Scientist: The target is a PEP-CTERM/exosortase system-associated acyltransferase from Azohydromonas, possibly one domain of it: MENNTLIDRFTRHFDLLPARDAASRREVLRLRHAVYCEELGYEPVTPSGLEQDEFDAHSSFALLRHRASGRTAGCVRLIRHPGHEGWRFPFERACGERLHPDYMDPAHRAGASEVSRLAVHQDFRRRRGEHDTPVGSGAPVSDISDRQYPLIAMGLFLAATALILNHGSEQSFVMVEPRLSRLLGSCGLNYTPVGELVEHHGLRGPYRTQRAEMLQYLRPESRALLEHLRDVLR

The starting design is an 81-residue minibinder: MSDSLDLKAILGDFDDEEDEMLALLLLEAIDDDDEFESEDDFTEEHLDNLRELYDNNKSNYEKVGDMSFEEFIKYAFEKLK

A model of the two together, with the target as the first chain:
Amino acid sequence: MENNTLIDRFTRHFDLLPARDAASRREVLRLRHAVYCEELGYEPVTPSGLEQDEFDAHSSFALLRHRASGRTAGCVRLIRHPGHEGWRFPFERACGERLHPDYMDPAHRAGASEVSRLAVHQDFRRRRGEHDTPVGSGAPVSDISDRQYPLIAMGLFLAATALILNHGSEQSFVMVEPRLSRLLGSCGLNYTPVGELVEHHGLRGPYRTQRAEMLQYLRPESRALLEHLRDVLR
Amino acid sequence: MSDSLDLKAILGDFDDEEDEMLALLLLEAIDDDDEFESEDDFTEEHLDNLRELYDNNKSNYEKVGDMSFEEFIKYAFEKLK
């Protein structure tokens, strides 16, 4: 009974790690390349096999490791404001004048953050519901059942929240499709729209969460996992 | 500049987007590793959590809004078995 909590189920199969050293950072950047460059084609393939950009220099990273295989299954990035006047987050550059006038409290700009580059390796995603298994999956069939794939996404959502809280952000932002904002809200992770939709690999919009609300709607088991991840990602 | 969170980067390609999103929510609501052999295996706590999930999401997902709660319980069982 007590061994079936969300924390127990998550930690049985996965570790969340801060990606601070060169080796773990390369794992994140390699996974980003596999997903954003090779699979999705959103970014150009690079000779180094790494996907990186100018925001990485002032970002925190988490990586998700699958215990049984030792493989990197997922990652997420928190872009922190670097303290330079006039500097703009990616969502600000993408949205421009379509941001609501009060999208950000200027008193909290220096501590603000943006979540981005959340990715799950294709081998760690639930397969499509077709009878035939697509060639090229390559997923280790091992110890991950269909019920366990949602743990990966939930863990990464809560890892992003942990990074925000550990940074001390009063306000944090995402650029997401409205349906992803609804999914996050249904998970207890409230984000409020702060601008109009823009074309950005499909229609997306800027959403904000505030520190006072980040824990308010989480169910107890999700809050417990979040607090565990806050400790792990310190 | 692809700096958004992206459903394809998280869930991949899927034919039933609501089904994948609901699987995530059911994981959180049931929050255990038990194998369910029938709907009768759901505890009172499970059913209370399912009621809350149903009530909170029937306007968010057409699939949920088209179900009675009893149909939603069956749906949850099929997703979690």
């Amino acid at each position: 009974m007590e061994n079936n909590t969300l924390i127990d189920r998550f930690t049985r199969h996965f570790d969340l790690l801060p990606a601070r050293d060169a080796a773990s950072r390369r794992e994140v950047l390699r996974l980003r390349h596999a997903v954003y460059c090779e699979e999705l084609g959103y970014e150009p393939v690079t000779p180094s096999g790494l996907e990186q950009d100018e925001f990485d220099a002032h970002s925190s990273f988490a990586l998700l490791r699958h215990r049984a295989s030792g493989r990197t299954a997922g990652c997420v990035r928190l872009i922190r404001h670097p303290g330079h006047e006039g500097w703009r987050f990616p969502f600000e550059r993408a949205c421009g004048e379509r941001l609501h006038p009060d999208y950000m409290d200027p008193a909290h700009r220096a501590g603000a953050s943006e979540v981005s580059r959340l990715a799950v390796h294709q081998d760690f995603r639930r397969r499509r519901g077709e009878h035939d298994t697509p060639v090229g999956s390559g997923a280790p069939v091992s110890d991950i059942s269909d019920r366990q794939y949602p743990l990966i996404a939930m863990g990464l959502f809560l890892a992003a929240t942990a990074l925000i809280l550990n940074h001390g952000s009063e306000q944090s932002f995402v650029m997401v499709e409205p349906r992803l904002s609804r999914l996050l809200g249904s998970c207890g992770l409230n984000y409020t729209p702060v601008g109009e939709l823009v074309e950005h690999h499909g229609l997306r919009g800027p959403y904000r969460t505030q520190r006072a609300e980040m824990l308010q709607y989480l169910r107890p088991e999700s809050r417990a996992l979040l607090e565990h991840l806050r400790d792990v990602l310190r | 500049m692809s700096d958004s969170l992206d459903l394809k980067a998280i869930l991949g390609d899927f034919d039933d987007e609501e089904d994948e999103m609901l699987a995530l929510l059911l994981l959180e609501a049931i929050d255990d590793d038990d194998e369910f052999e029938s709907e009768d295996d759901f505890t009172e706590e499970h059913l209370d959590n399912l009621r809350e999930l149903y009530d909170n999401n029937k306007s968010n997902y057409e699939k949920v809004g088209d179900m009675s709660f009893e149909e939603f319980i069956k749906y949850a069982f099929e997703k979690l078995k």

Where does it sit?

Colleague: Its opening loop and first helix lie against target strand residues Val115 and Met175 and nearby Leu118. Its second helix covers a hydrophobic patch around target Pro150, Met154 and Leu183, with arginines bordering the site. All structures and binding effects here are computed predictions, not measurements.

Scientist: What do lysine in place of Ser2, arginine in place of Leu11, alanine in place of Glu17 and isoleucine in place of Lys79 do to binding?

Colleague: They are predicted to impair it. No reliable pose emerges. Losing Glu17's salt bridge to target Arg179 and adding positive charge near arginines could both contribute.

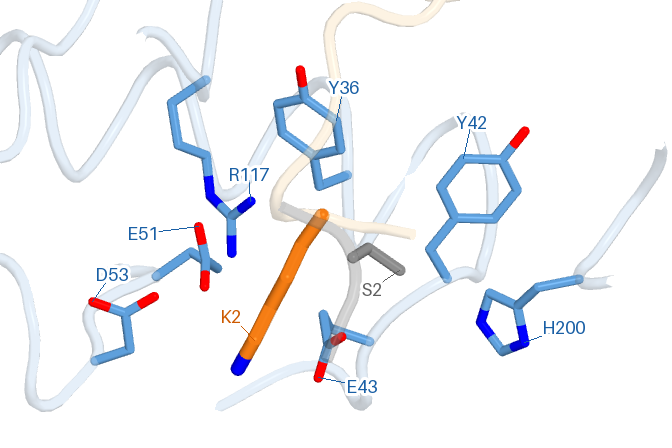
Lysine in place of Ser2 near target Glu43 and Arg117, with the old side chain gray, the new orange and target residues blue. The close-ups each come from a single predicted structure, whose polar contacts are dashed; the text counts only contacts that most of the models share.

Scientist: Is phenylalanine in place of Leu7 expected to enhance or reduce affinity?

Colleague: Neither is expected. Leucine rests against target Arg179 and Leu180. Phenylalanine keeps the Arg179 contact and makes a backbone hydrogen bond to target Glu177, apparently an even trade.

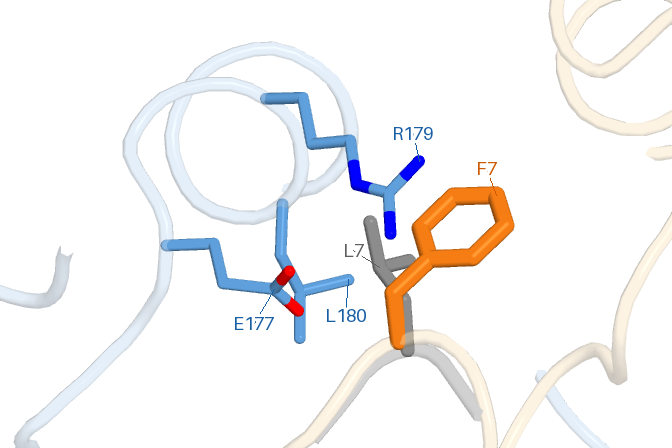
Phenylalanine in place of Leu7, with target Glu177, Arg179 and Leu180.

Scientist: Will glutamate in place of Ile10 and glutamine in place of Asp31 let the binder engage more strongly?

Colleague: No, less strongly in the prediction, and its placement is uncertain. Ile10 sits against target Leu118 and Phe157, where burying a charge is probably costly. Asp31's salt bridge to target Arg9 goes too, so either could matter.

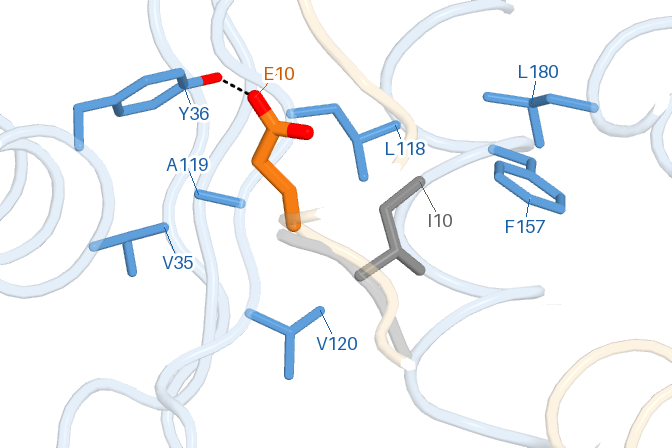
Glutamate in place of Ile10, with target Leu118 and Phe157.

Scientist: What verdict would you give valine in place of Asp3 with phenylalanine in place of Ala9?

Colleague: Unfavourable; predicted binding goes down, without a dependable pose. Valine cannot keep Asp3's salt bridges to target Arg77 and Arg117. A ring might also crowd the spot where Ala9 touches target Tyr36 and pairs with target Val120's backbone.

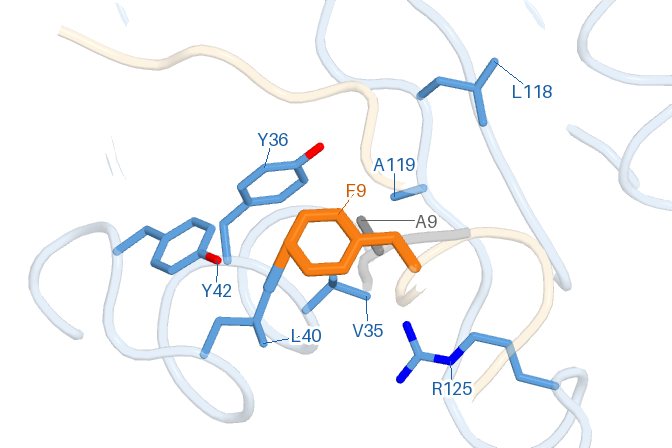
Phenylalanine in place of Ala9, with target Tyr36 and Leu118.

Scientist: Briefly, how about aspartate in place of Leu24, phenylalanine in place of Glu28, valine in place of Ala29 and glutamate in place of Asp32?

Colleague: Little predicted effect. Position 24 gives up much of the hydrophobic patch but pairs with target Arg126. Position 28 loses its salt bridge to target Arg219 and lies against target Leu6 and Met154. Gains and losses may cancel.

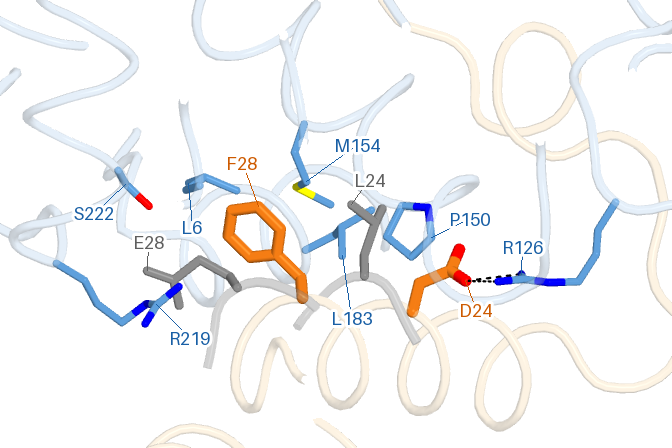
Phenylalanine in place of Glu28 and aspartate in place of Leu24, with target Arg126, Met154 and Arg219.

Scientist: Should phenylalanine in place of Ser2 raise or lower affinity?

Colleague: It is expected to do neither. Serine's hydrogen bonds to target Glu43 and Arg117 give way to ring packing against target His200.

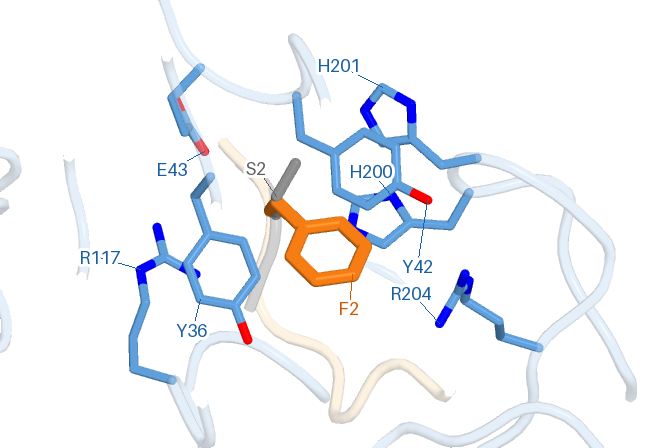
Phenylalanine in place of Ser2, with target Glu43, Arg117 and His200.

Scientist: Will valine in place of Ala23 and glutamine in place of Asp34 tighten binding?

Colleague: No, modelled binding is about as strong. Position 23 still only grazes target Arg126 and Pro150. Position 34 holds target Arg147 through its backbone, which either residue supplies.

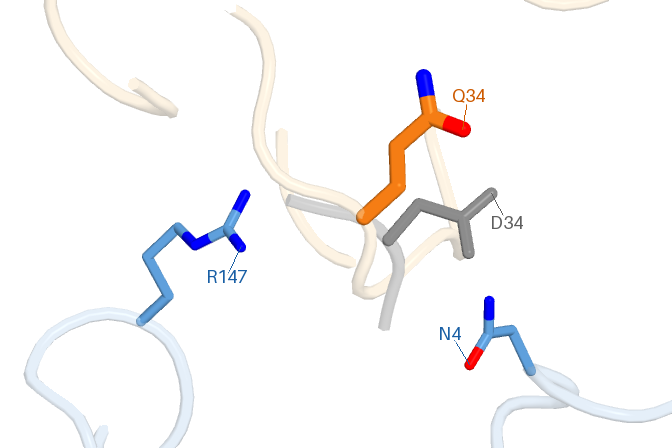
Glutamine in place of Asp34, with target Asn4 and Arg147.

Scientist: Your verdict on glutamate in place of Leu5, valine in place of Asp6, isoleucine in place of Ala9 and aspartate in place of Leu11?

Colleague: Unfavourable; predicted binding falls, and no trustworthy pose remains. Leu5 nestles among target Val115, Leu118, Val174 and Val176, presumably poor surroundings for a carboxylate. Losing Asp6's salt bridge to target Arg204 or enlarging Ala9 could also hurt.

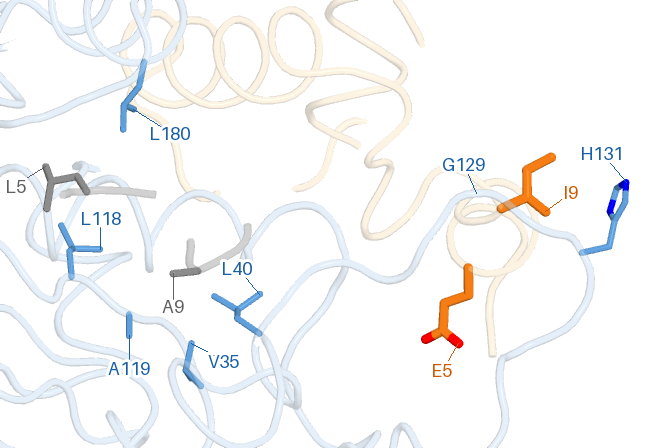
Glutamate in place of Leu5 and isoleucine in place of Ala9, laid onto the earlier pose, with target Val35, Leu118 and Leu180.

Scientist: What does aspartate in place of Ser2 do to binding?

Colleague: It has essentially no predicted effect. A new salt bridge to target Arg204 may simply offset the lost hydrogen bonding to target Glu43.

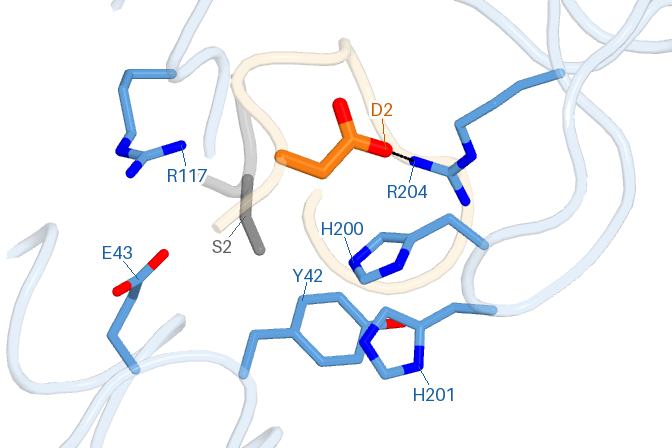
Aspartate in place of Ser2, with target Glu43 and Arg204.

Scientist: Is tyrosine in place of Lys8 expected to enhance or reduce affinity?

Colleague: Expected to do neither. It keeps the contact with target Leu40 and hydrogen-bonds to target Glu39. The contacts don't explain why that brings no benefit.

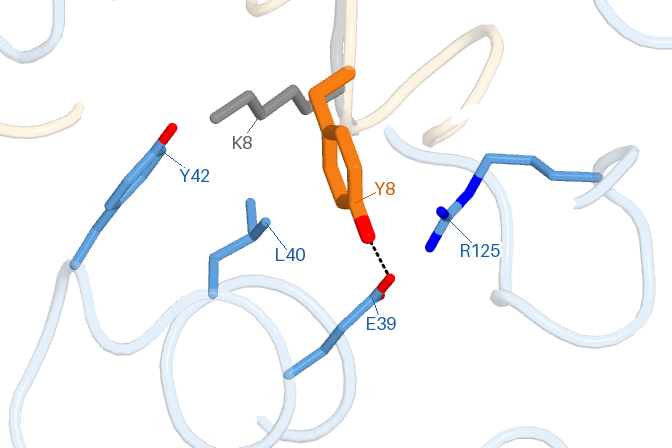
Tyrosine in place of Lys8, with target Glu39 and Leu40.

Scientist: Will threonine in place of Ser2 make the binder engage more strongly?

Colleague: No, about as strongly, as modelled. It leaves target Tyr42, Glu43 and Arg117 for target His200, suggesting this end has several comparable resting places. The starting design remains the current lead.

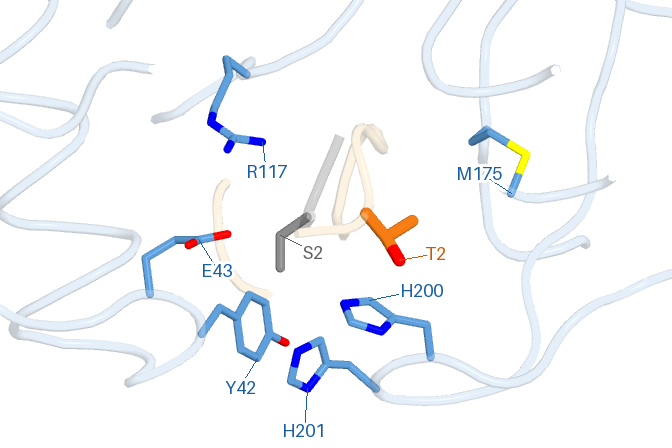
Threonine in place of Ser2, with target Tyr42, Glu43 and His200.

Scientist: How would you judge phenylalanine in place of Asp3, valine in place of Leu25, and tyrosine in place of both Asp32 and Asn49?

Colleague: Neutral; computed binding is flat. Phe3 abandons the salt bridges but packs among target Tyr36, Tyr42 and His200, so an acid there seems dispensable. Val25 loses target Leu183 and Cys187, Tyr32 leans on target Arg147, and Tyr49 drops the hydrogen bond to target Arg219.

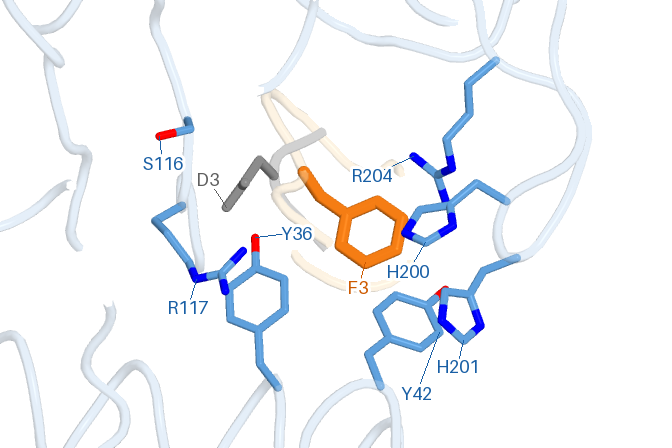
Phenylalanine in place of Asp3, with target Tyr36, Tyr42 and His200.

Scientist: And binding with threonine in place of Ser2, phenylalanine in place of both Leu7 and Ala23, and tyrosine in place of Glu52?

Colleague: It improves in the prediction, and this variant becomes the current lead. Where alanine hardly reached, Phe23 meets target Arg126, Asp146, Arg147 and Pro150. Thr2 adds target Tyr36, Phe7's backbone bonds to target Glu177, and Tyr52 forfeits the salt bridge to target Arg219. Thr2 and Phe7 are each neutral alone, making Phe23 a plausible contributor, though nothing isolates it.

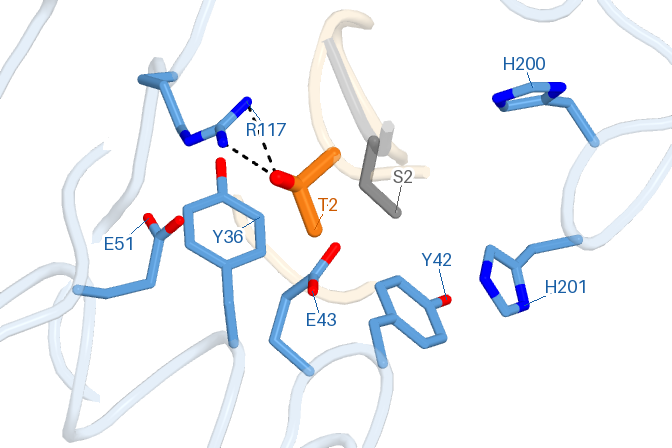
Threonine in place of Ser2, with target Tyr36, Tyr42 and Arg117.

Scientist: Should glycine in place of Asp32 and alanine in place of Leu80 raise or lower affinity?

Colleague: Neither is expected. Both positions lose backbone hydrogen bonds to target Arg147, while Gly32 finds target Asn4's backbone. This edge seems forgiving.

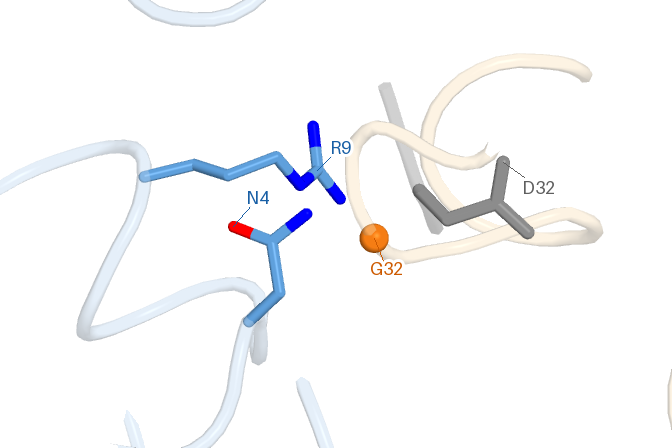
Glycine in place of Asp32, with target Asn4 and Arg9.

Scientist: Will aspartate in place of Thr2 and phenylalanine in place of Glu28 strengthen binding?

Colleague: Yes, predicted binding is stronger, and both join the current lead. Asp2 shifts toward target His200. Phe28 trades the salt bridge to target Arg219 for broad packing against target Pro150, Ala153, Met154, Phe157, Leu183 and Cys187. Burying that surface may explain the gain. The earlier, neutral variant with Phe28 also had Asp24 and lacked Phe23, so context probably matters.

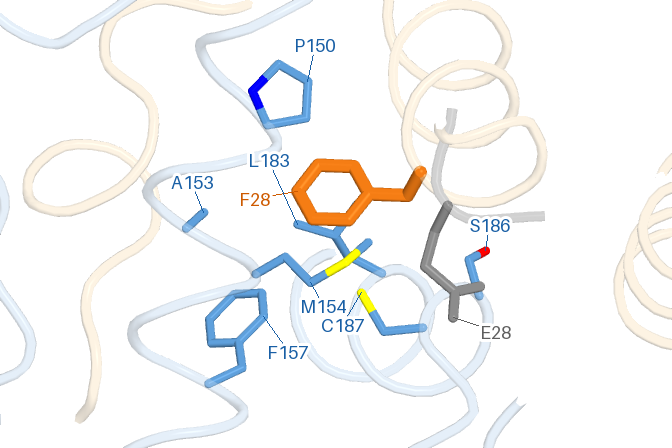
Phenylalanine in place of Glu28, the old binder laid onto the new pose, with target Met154, Phe157 and Leu183.

Scientist: What is the verdict on serine in place of Asp2?

Colleague: Neutral; predicted binding is flat, although backbone hydrogen bonds to target Arg117 and His200 disappear. That points toward Phe28 as the likelier source of the preceding gain. Asp2 stays.

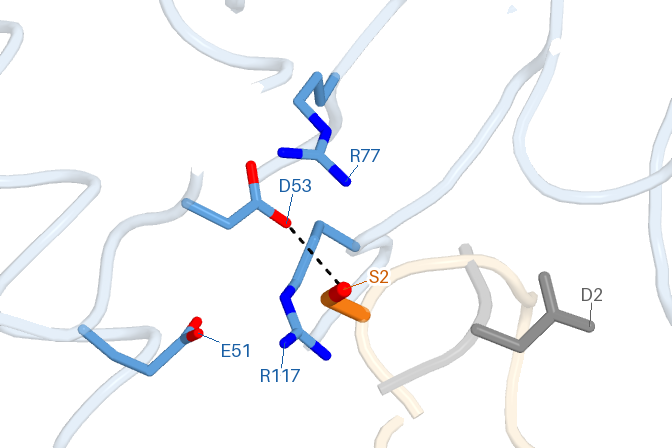
Serine in place of Asp2, the old binder laid onto the new pose, with target Arg77 and Arg117.

Scientist: Briefly, glutamine in place of Phe14 and binding?

Colleague: A large predicted improvement, making this the current lead. Phe14 rested on target Arg126, whereas glutamine only brushes target Tyr149, so its own contacts don't explain it. The pose shifts, and binder Glu17 and Glu20 both form salt bridges with target Arg182. Removing the ring may free the binder to settle better.

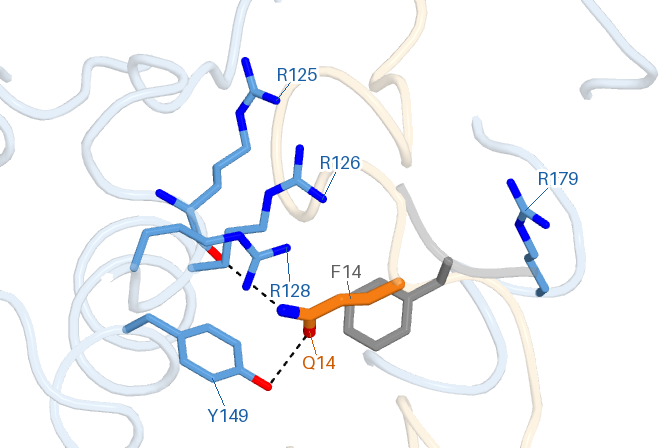
Glutamine in place of Phe14, with target Arg126 and Tyr149.

Scientist: Are isoleucine in place of Met1, valine in place of both Leu5 and Leu11, and glutamine in place of Glu20 expected to enhance or reduce affinity?

Colleague: Expected to reduce it sharply. The pose moves, and binder positions 17 and 20 both lose target Arg182. Ile1 leaves target Tyr36 and Glu43 for His200, Val5 keeps leucine's neighbours but may fill the pocket less well, and Val11 stays peripheral. The lost salt bridges are a plausible cause, though not an isolated one.

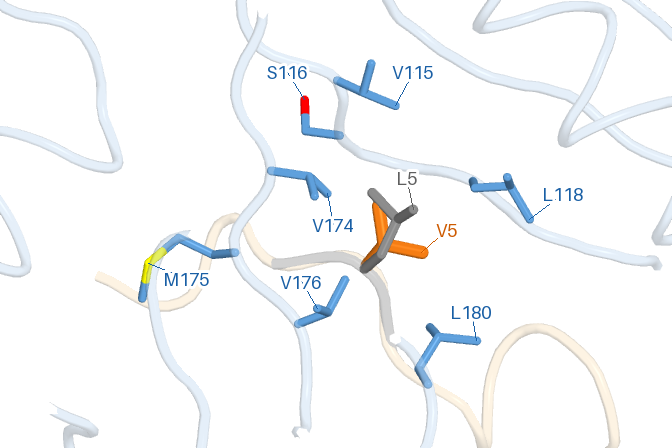
Valine in place of Leu5, with target Val115, Leu118 and Val176.

Scientist: Which design is best overall?

Colleague: The one carrying Asp2, Phe7, Gln14, Phe23, Phe28 and Tyr52, predicted to bind far better than the start, with a confidently modelled interface: MDDSLDFKAILGDQDDEEDEMLFLLLLFAIDDDDEFESEDDFTEEHLDNLRYLYDNNKSNYEKVGDMSFEEFIKYAFEKLK

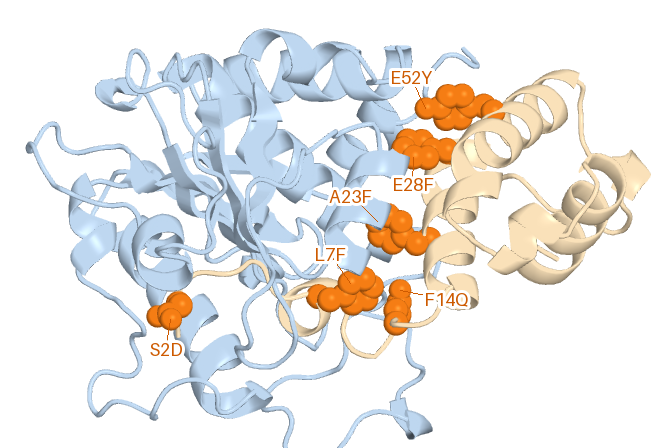
The final complex, with the target pale blue, the binder pale orange and side chains differing from the start as orange spheres.

Scientist: So what does this target want from a binder?

Colleague: The predictions favor hydrophobic binder residues at 5 and 10 beside target Leu118, a small residue at 9, and backbone pairing with target Met175 and Val120. They favor designs with phenylalanine at 23 and 28. In the final pose, Phe23 covers target Tyr149, Pro150, Ala153 and Leu183, while Phe28 has moved against target Cys187 and Arg219.

Acidic side chains suit the surrounding arginines: binder Asp3 meets target Arg77 and Arg117, Asp6 meets target Arg204, and Glu17 and Glu20 meet target Arg182. Glutamine is preferred to phenylalanine at 14, while position 2 accepts several side chains.

The predictions argue against charge at 5 or 10, bulk at 9, and removing the acids at 6, 17 or 20, though each of those warnings comes from combined substitutions.